# A nanobody against a Toprim domain-containing protein

The target, a Toprim domain-containing protein from Sphingomonadaceae: MLASFEPALLVAMRKAGAIAAIQRIFLDPSTADYTEKRVLGQAIGAAWTNGPPGKTIGICEGFETAAAYTSLTGIQAWATMGAKRFHQVDIPASVETVILLADNDAEGRRARERAAETYRRPGLAIETEWPPFRMNDWAQLLKR

The starting nanobody: EVQLVESGGGLVQAGGSLRLSCVASGISISNITMAWYRQPPGNERDWVATIRRSRTYYADSVKGRFTVSRDNAKNTLYLQMNSLEPEDTATYYCWDQRDEIWGQGTLVTVSS

Structure prediction before any mutation:
């Protein structure tokens, strides 16, 4: 039997401050491109977070987008780590505004529409921001 | 076209106050997200404050001391800086989210 070790990025996803899932992002060792993503644990409701919730949070699909938005604006952004979970984050009751930061493509637009309906609740403002200048996501701003 | 011009920097003693201005031309700032950054000597740019719609956001290091605001009639973004400390010494830049542009910066030096 041949054993091999593949490089992977581990991304913790939290619910109510506790780790609920880990997404493993496997990388091609020669190119550093993604080869596969696998989730361990309970990802529904969870997100990659950059700290305790403020009164405003952004919701992004990828953690790179979330990190970029926070770097650019100072506003906390959380990452669902998958388009299908974009509408599935447990939004703390203390949050007063959610900014939907969906990818600017057909899948992202559908994800945003579903999330806008799903997150509806009294006391929560739901807003949308698209990346500027035909960019797909906010992470592309940092590469310029 | 679109330009951002910062002003109001200078030398101030610790505990003092300054108000920075960022005058925009070629764009109305009333409905876009604007931010202030600062770059201390020999360091990278750090986020300071953001104004988005009617809400303001601040880095922990400046909360309670700095206030970001805008005057739509003058198309000007402001940063009121109170209780200045030597650690606030930096070149301050304003940033326009829509166009992804920066001003030229204005230097603030806080002496002890």
């Amino acid at each position: 039997m041949l054993a091999s070790f593949e490089p992977a990025l581990l991304v913790a996803m939290r619910k109510a401050g506790a780790i609920a899932a880990i997404q493993r992002i496997f990388l091609d060792p020669s190119t550093a491109d993604y080869t596969e993503k696998r989730v361990l644990g309970q990802a529904i409701g969870a997100a990659w977070t950059n700290g305790p919730p403020g009164k405003t949070i952004g919701i992004c699909e990828g953690f790179e987008t979330a990190a970029a938005y926070t770097s650019l604006t100072g506003i906390q952004a959380w990452a669902t780590m998958g388009a299908k979970r974009f509408h599935q984050v447990d939004i703390p009751a203390s949050v007063e505004t959610v900014i939907l930061l969906a990818d600017n493509d057909a899948e992202g637009r559908r994800a945003r529409e579903r999330a806008a309906e799903t997150y509806r609740r009294p006391g929560l403002a739901i807003e949308t921001e698209w990346p500027p200048f035909r960019m797909n996501d906010w992470a592309q701003l940092l590469k310029r | 076209e679109v330009q951002l011009v910062e002003s109001g920097g200078g030398l101030v003693q610790a505990g003092g106050s300054l108000r920075l201005s960022c005058v925009a031309s070629g764009i109305s700032i009333s409905n876009i997200t604007m931010a202030w950054y600062r770059q201390p000597p020999g360091n990278e740019r750090d986020w300071v404050a953001t104004i988005r719609r009617s809400r303001t956001y601040y880095a922990d290091s400046v909360k309670g001391r700095f206030t970001v605001s805008r005057d739509n009639a003058k198309n000007t973004l402001y940063l009121q800086m109170n209780s200045l400390e030597p650690e606030d010494t930096a070149t301050y830049y304003c940033w326009d989210q829509r166009d992804e542009i920066w001003g030229q910066g204005t230097l603030v030096t806080v002496s002890s």

The site combined helical residues (Y69, S71, L72, T73, W138, L141), strand residues (T56, T97, I99, E127 to E129) and loop residues (G74, I75, P132 to M135, R144) of the target. The nanobody faced it with CDR2, CDR3 and framework residues Y37 and W47. Numbering is sequential along each chain, not by an antibody scheme. All structures and outcomes here were computed, and none was measured in an assay.

Substitutions were made in the nanobody, and each variant was compared with the current lead, initially the starting design.

## 1. R55->H and R98->Q

Combining R55->H in CDR2 with R98->Q in CDR3 put the variant behind in the prediction. R55 had lain against target T97 and formed a salt bridge with E127, while R98 only grazed target P132 and F133. The variant could not be placed reliably, and neither substitution could be blamed alone.

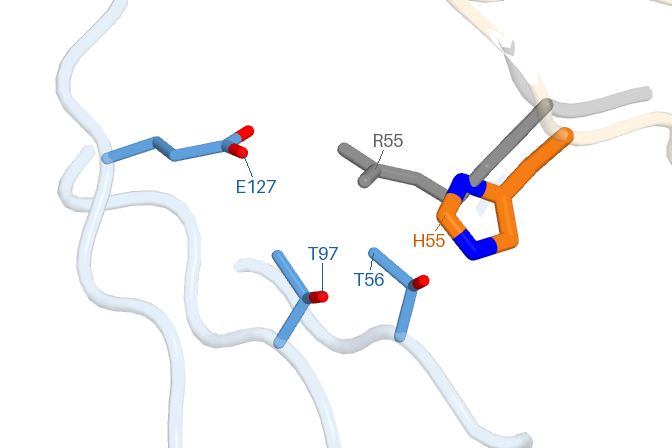
R55->H near target T56, T97 and E127, with the old side chain gray, the new one orange and target residues blue. Each close-up shows one of several predicted models, with close polar atoms joined by dashes; the text goes by what most predictions agree on, which may be fewer bonds.

## 2. R55->G

On its own, R55->G also came out behind. Glycine removed the side chain that had reached target T97 and E127, and no dependable pose emerged. Lost contacts or a more flexible CDR2 backbone could have been responsible.

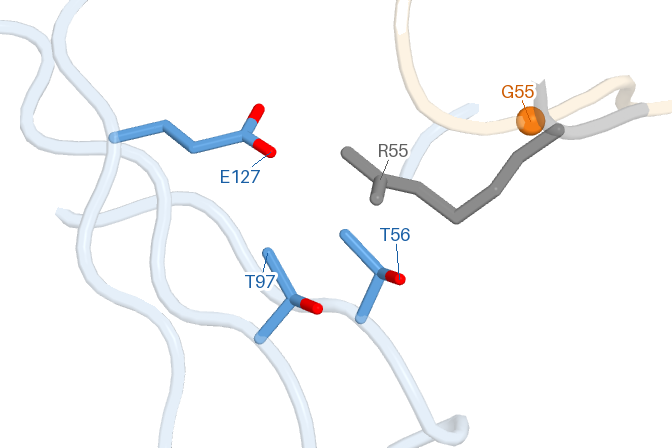
R55->G with target T56, T97 and E127.

## 3. T50->H

The prediction placed T50->H, in CDR2, behind the current lead. Threonine had fitted against target T73 and hydrogen-bonded to its backbone. The histidine variant had no trustworthy pose, perhaps because a ring was too bulky for so close an approach.

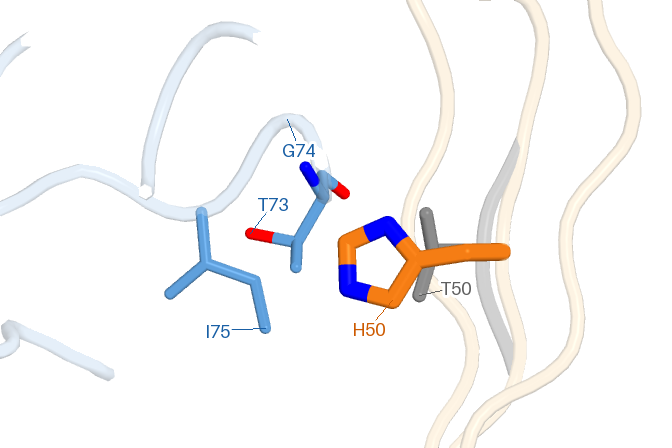
T50->H laid onto the earlier pose, with target T73, G74 and I75.

## 4. Y57->G

Y57->G, also in CDR2, fell behind. Tyrosine had covered target T56 and I75 and hydrogen-bonded to T56. Glycine offered neither ring nor hydroxyl, and the uncertain pose left open which loss mattered.

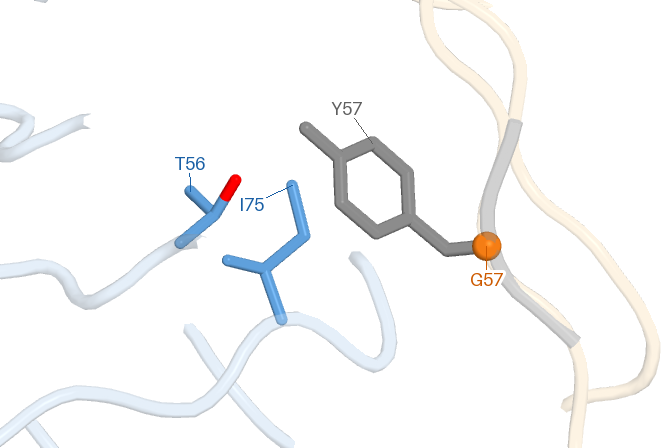
Y57->G laid onto the earlier pose, with target T56 and I75.

## 5. R55->S

R55->S came out about level with the current lead, which was retained. Serine made no lasting contact with the target, so arginine's interactions with target T97 and E127 appeared dispensable here. Glycine's setback may therefore have reflected loop flexibility more than lost charge.

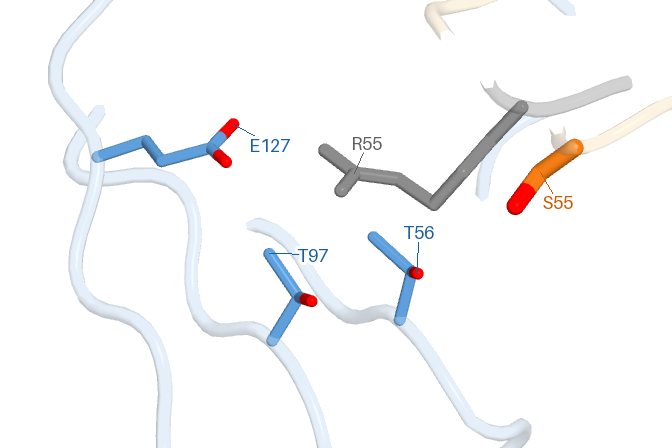
R55->S with target T56, T97 and E127.

## 6. T33->K

With T33->K in CDR1, the variant finished behind. Threonine had only brushed target E129. Lysine might in principle have paired with that carboxylate, but no reliable complex was predicted, possibly for lack of room.

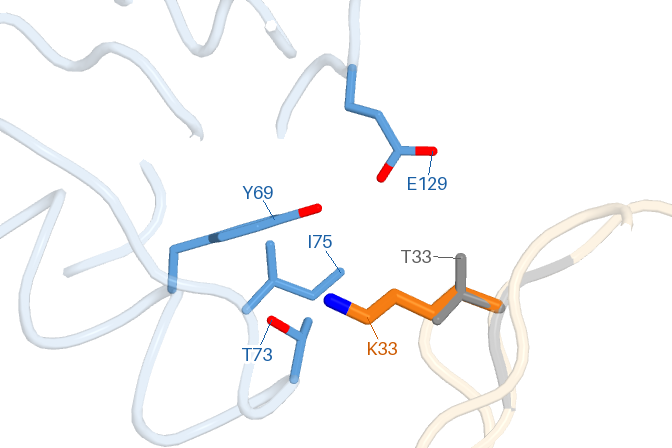
T33->K laid onto the earlier pose, with target Y69, T73, I75 and E129.

## 7. D99->Y

D99->Y in CDR3 came out ahead and became the current lead. Aspartate had scarcely reached target F133, whereas tyrosine packed against it, an aromatic ring plausibly suiting that nonpolar neighbor better than a carboxylate.

Nearby, nanobody R98 gained a main-chain hydrogen bond with target F133. Nanobody Q97 switched its hydrogen bond from target E129 to the W130 backbone, and nanobody T33 now bonded to E129. The benefit may thus have extended beyond the ring.

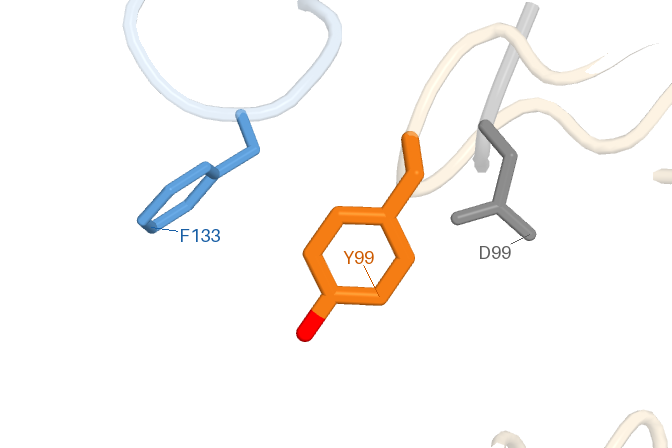
D99->Y with target F133.

## 8. R53->K and Y57->F

Together, R53->K and Y57->F in CDR2 moved the design ahead, and both were carried forward. Lysine still lay against target E127 but lacked arginine's salt bridge. Phenylalanine kept the packing on target T56 and I75 without tyrosine's hydrogen bond, and nanobody R52 gained packing on target E129. Neither lost polar interaction seemed essential, but the gain could not be assigned to either substitution.

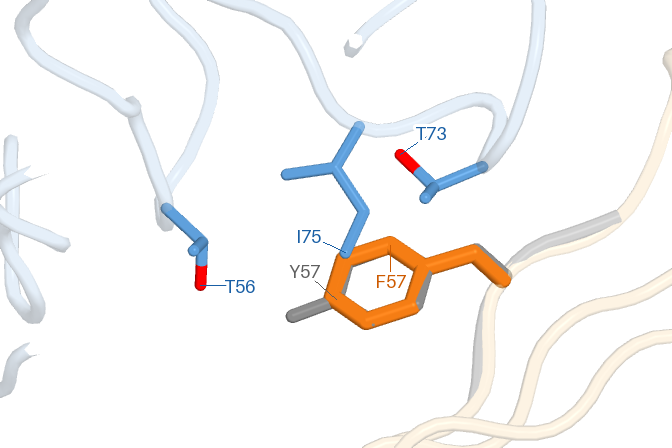
Y57->F with target T56, T73 and I75.

## 9. F57->L

F57->L left the variant far behind, with no credible pose. Leucine was still hydrophobic but lacked the flat face that phenylalanine had laid on target T56 and I75. Taken with the glycine result, this suggested a need for an aromatic ring.

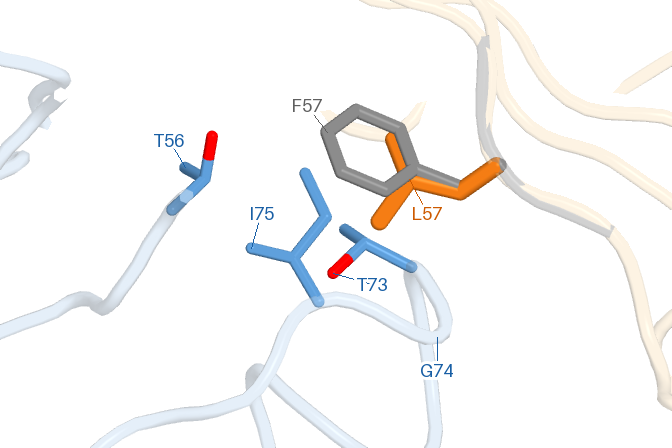
F57->L laid onto the earlier pose, with target T56, T73, G74 and I75.

## 10. K53->T

The prediction put K53->T far behind. Lysine had rested on target E127, while threonine made no persistent contact, and neighboring nanobody R52 lost its packing on target I75. A long, positive side chain, whether lysine or arginine, probably suited this acidic spot better.

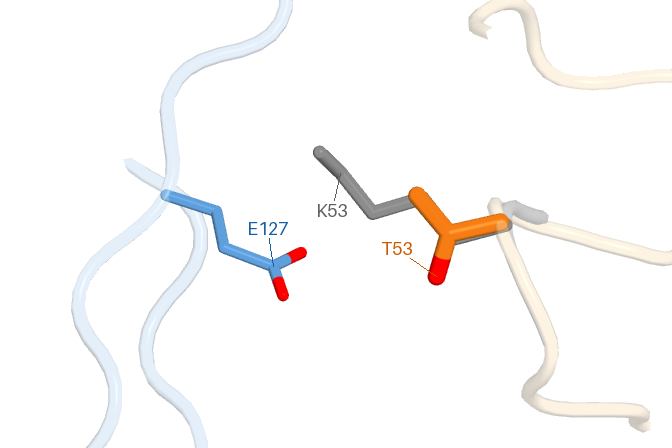
K53->T with target E127.

## 11. R52->E

Reversing a CDR2 charge with R52->E sent the variant far behind. Arginine had formed salt bridges with target E127 and E129 and packed against target I75, I99 and E129. No convincing pose remained, consistent with repulsion between the new glutamate and the acidic pair.

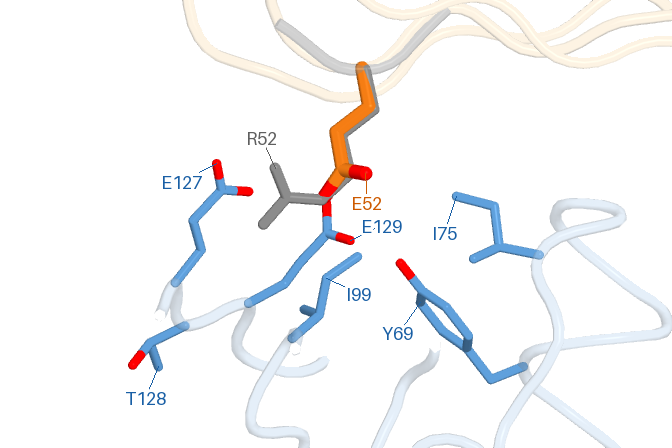
R52->E laid onto the earlier pose, with target Y69, I75, I99, E127, T128 and E129.

## 12. R52->K

R52->K likewise came out far behind. Lysine preserved the salt bridges to target E127 and E129 and the packing on I99 and E129, losing the contact with I75. That modest difference did not readily explain so large a drop. Arginine's broad, flat guanidinium group may have supplied a fit that charge alone could not.

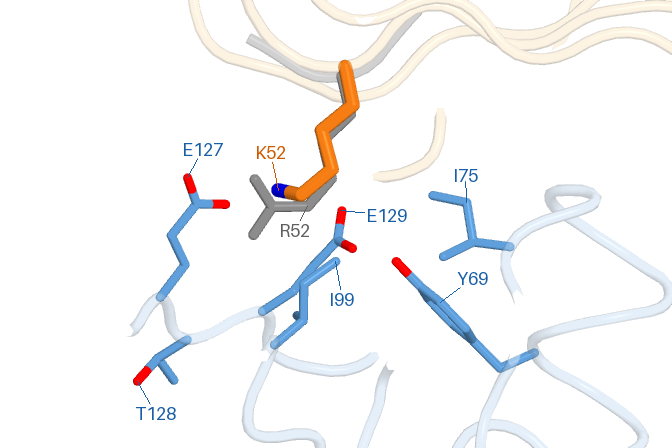
R52->K with target Y69, I75, I99, E127, T128 and E129.

## 13. R55->F and Y99->F

The variant carrying R55->F and Y99->F landed far behind and had no reliable pose. Phenylalanine at 55 could not reproduce the salt bridge to target E127, while at 99 it removed the hydroxyl from the ring lying on target F133. Serine's earlier tolerance at 55 made the salt bridge a doubtful explanation, and the effects could not be separated.

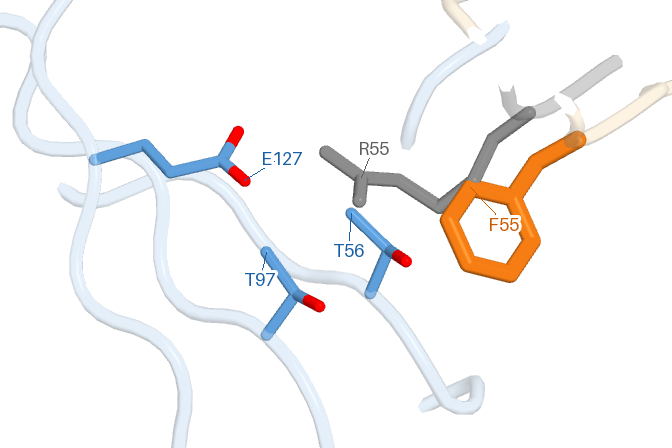
R55->F with target T56, T97 and E127.

## 14. T33->I

T33->I came out behind. Isoleucine packed on target Y69, T73 and E129 but gave up threonine's hydrogen bond to E129. Elsewhere, nanobody R55 gained a hydrogen bond to target T97, while nanobody Y37, R52 and W95 lost packing on target L72, E129 and T73, respectively. As with lysine, extra bulk may have disturbed the surrounding fit.

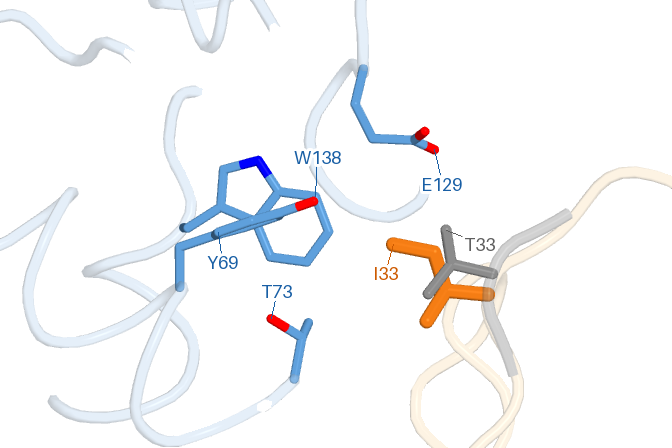
T33->I with target Y69, T73, E129 and W138.

## 15. R52->H

R52->H trailed far behind in the prediction, and its pose was uncertain. Shorter and mostly uncharged at neutral pH, histidine probably could not span target E127 and E129 as arginine had.

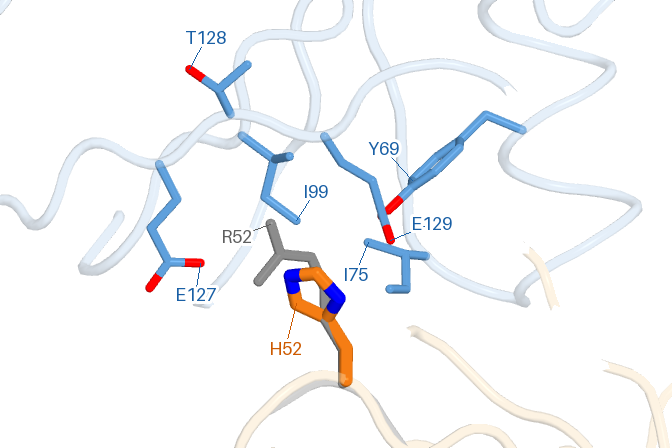
R52->H laid onto the earlier pose, with target Y69, I75, I99, E127, T128 and E129.

## 16. Q97->L

Q97->L in CDR3 came out far ahead and became the current lead. Glutamine had packed on target E129 and W138 and hydrogen-bonded to the W130 backbone; leucine kept only the E129 packing. Nanobody R52 gained a hydrogen bond to the target T128 backbone and nanobody W95 gained packing on target L72, while nanobody Y37 and E100 lost packing on target L72 and L141, respectively.

These exchanges did not clearly account for the size of the gain. Leucine may have been cheaper to bury than an amide, or may have let its neighbors settle better.

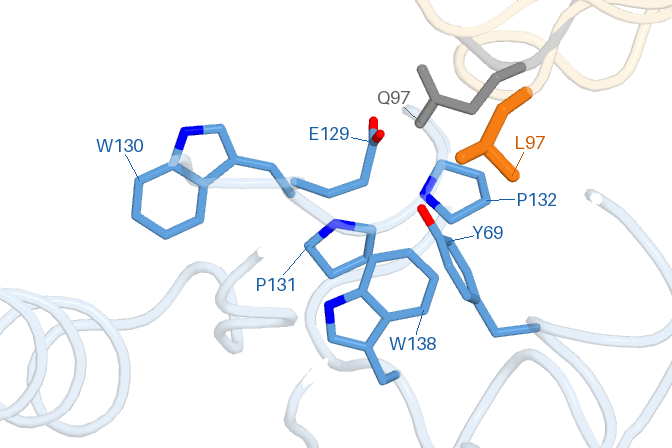
Q97->L with target Y69, E129, W130, P131, P132 and W138.

## 17. Y99->P

Y99->P fell behind the current lead. Tyrosine had packed on target F133 and hydrogen-bonded through its backbone to R134; proline instead touched target P132, M135 and L141. Nanobody R98 lost its main-chain bond to F133, and nanobody L97 and E100 left target E129 and P132, respectively.

New contacts, from nanobody K53, R55 and L97 to target E127, T56 and T73 in turn, did not compensate. Proline, rigid and lacking an amide hydrogen, probably disrupted the pairing between the two loops.

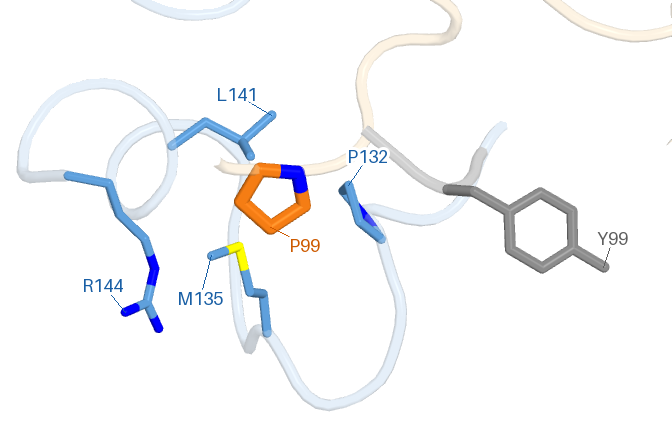
Y99->P with the old binder laid onto the new pose, showing target P132, M135, L141 and R144.

## What the target wants from a binder

The best design was that of variant 16, carrying R53->K, Y57->F, Q97->L and D99->Y. It came out far ahead of the start in the prediction, with a confidently modelled interface.

Its sequence: EVQLVESGGGLVQAGGSLRLSCVASGISISNITMAWYRQPPGNERDWVATIRKSRTFYADSVKGRFTVSRDNAKNTLYLQMNSLEPEDTATYYCWDLRYEIWGQGTLVTVSS

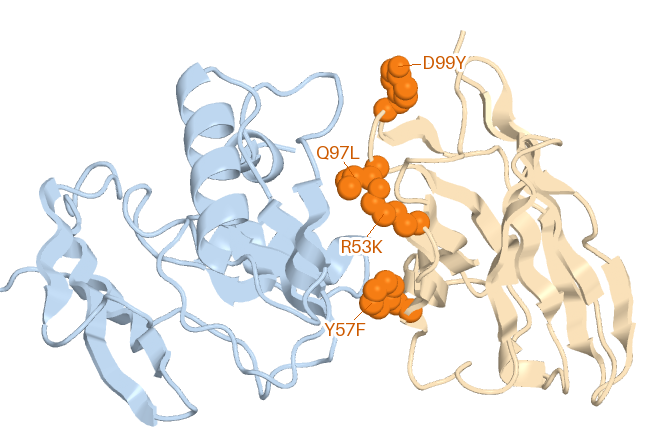
The whole final complex, with the target pale blue, the nanobody pale orange and side chains differing from the start as orange spheres.

At target E127 and E129, the predictions favored arginine specifically at nanobody position 52, a long basic side chain at 53 and a small hydrogen-bonding threonine at 33. Position 55 tolerated serine but not glycine. Target T56 and I75 were best met by an aromatic ring at 57.

In CDR3, the predictions favored leucine at 97 and tyrosine at 99, with the backbone free to bond to target F133 and R134. Nanobody Y37, W47, T50 and W95 held target L72 to G74, and nanobody E100 paired with target R144, although of these only T50 was varied.

The substitutions to avoid, by the same predictions, were replacement of R52 even by lysine, larger side chains at 33 or 50, threonine at 53, loss of the ring at 57 and proline at 99.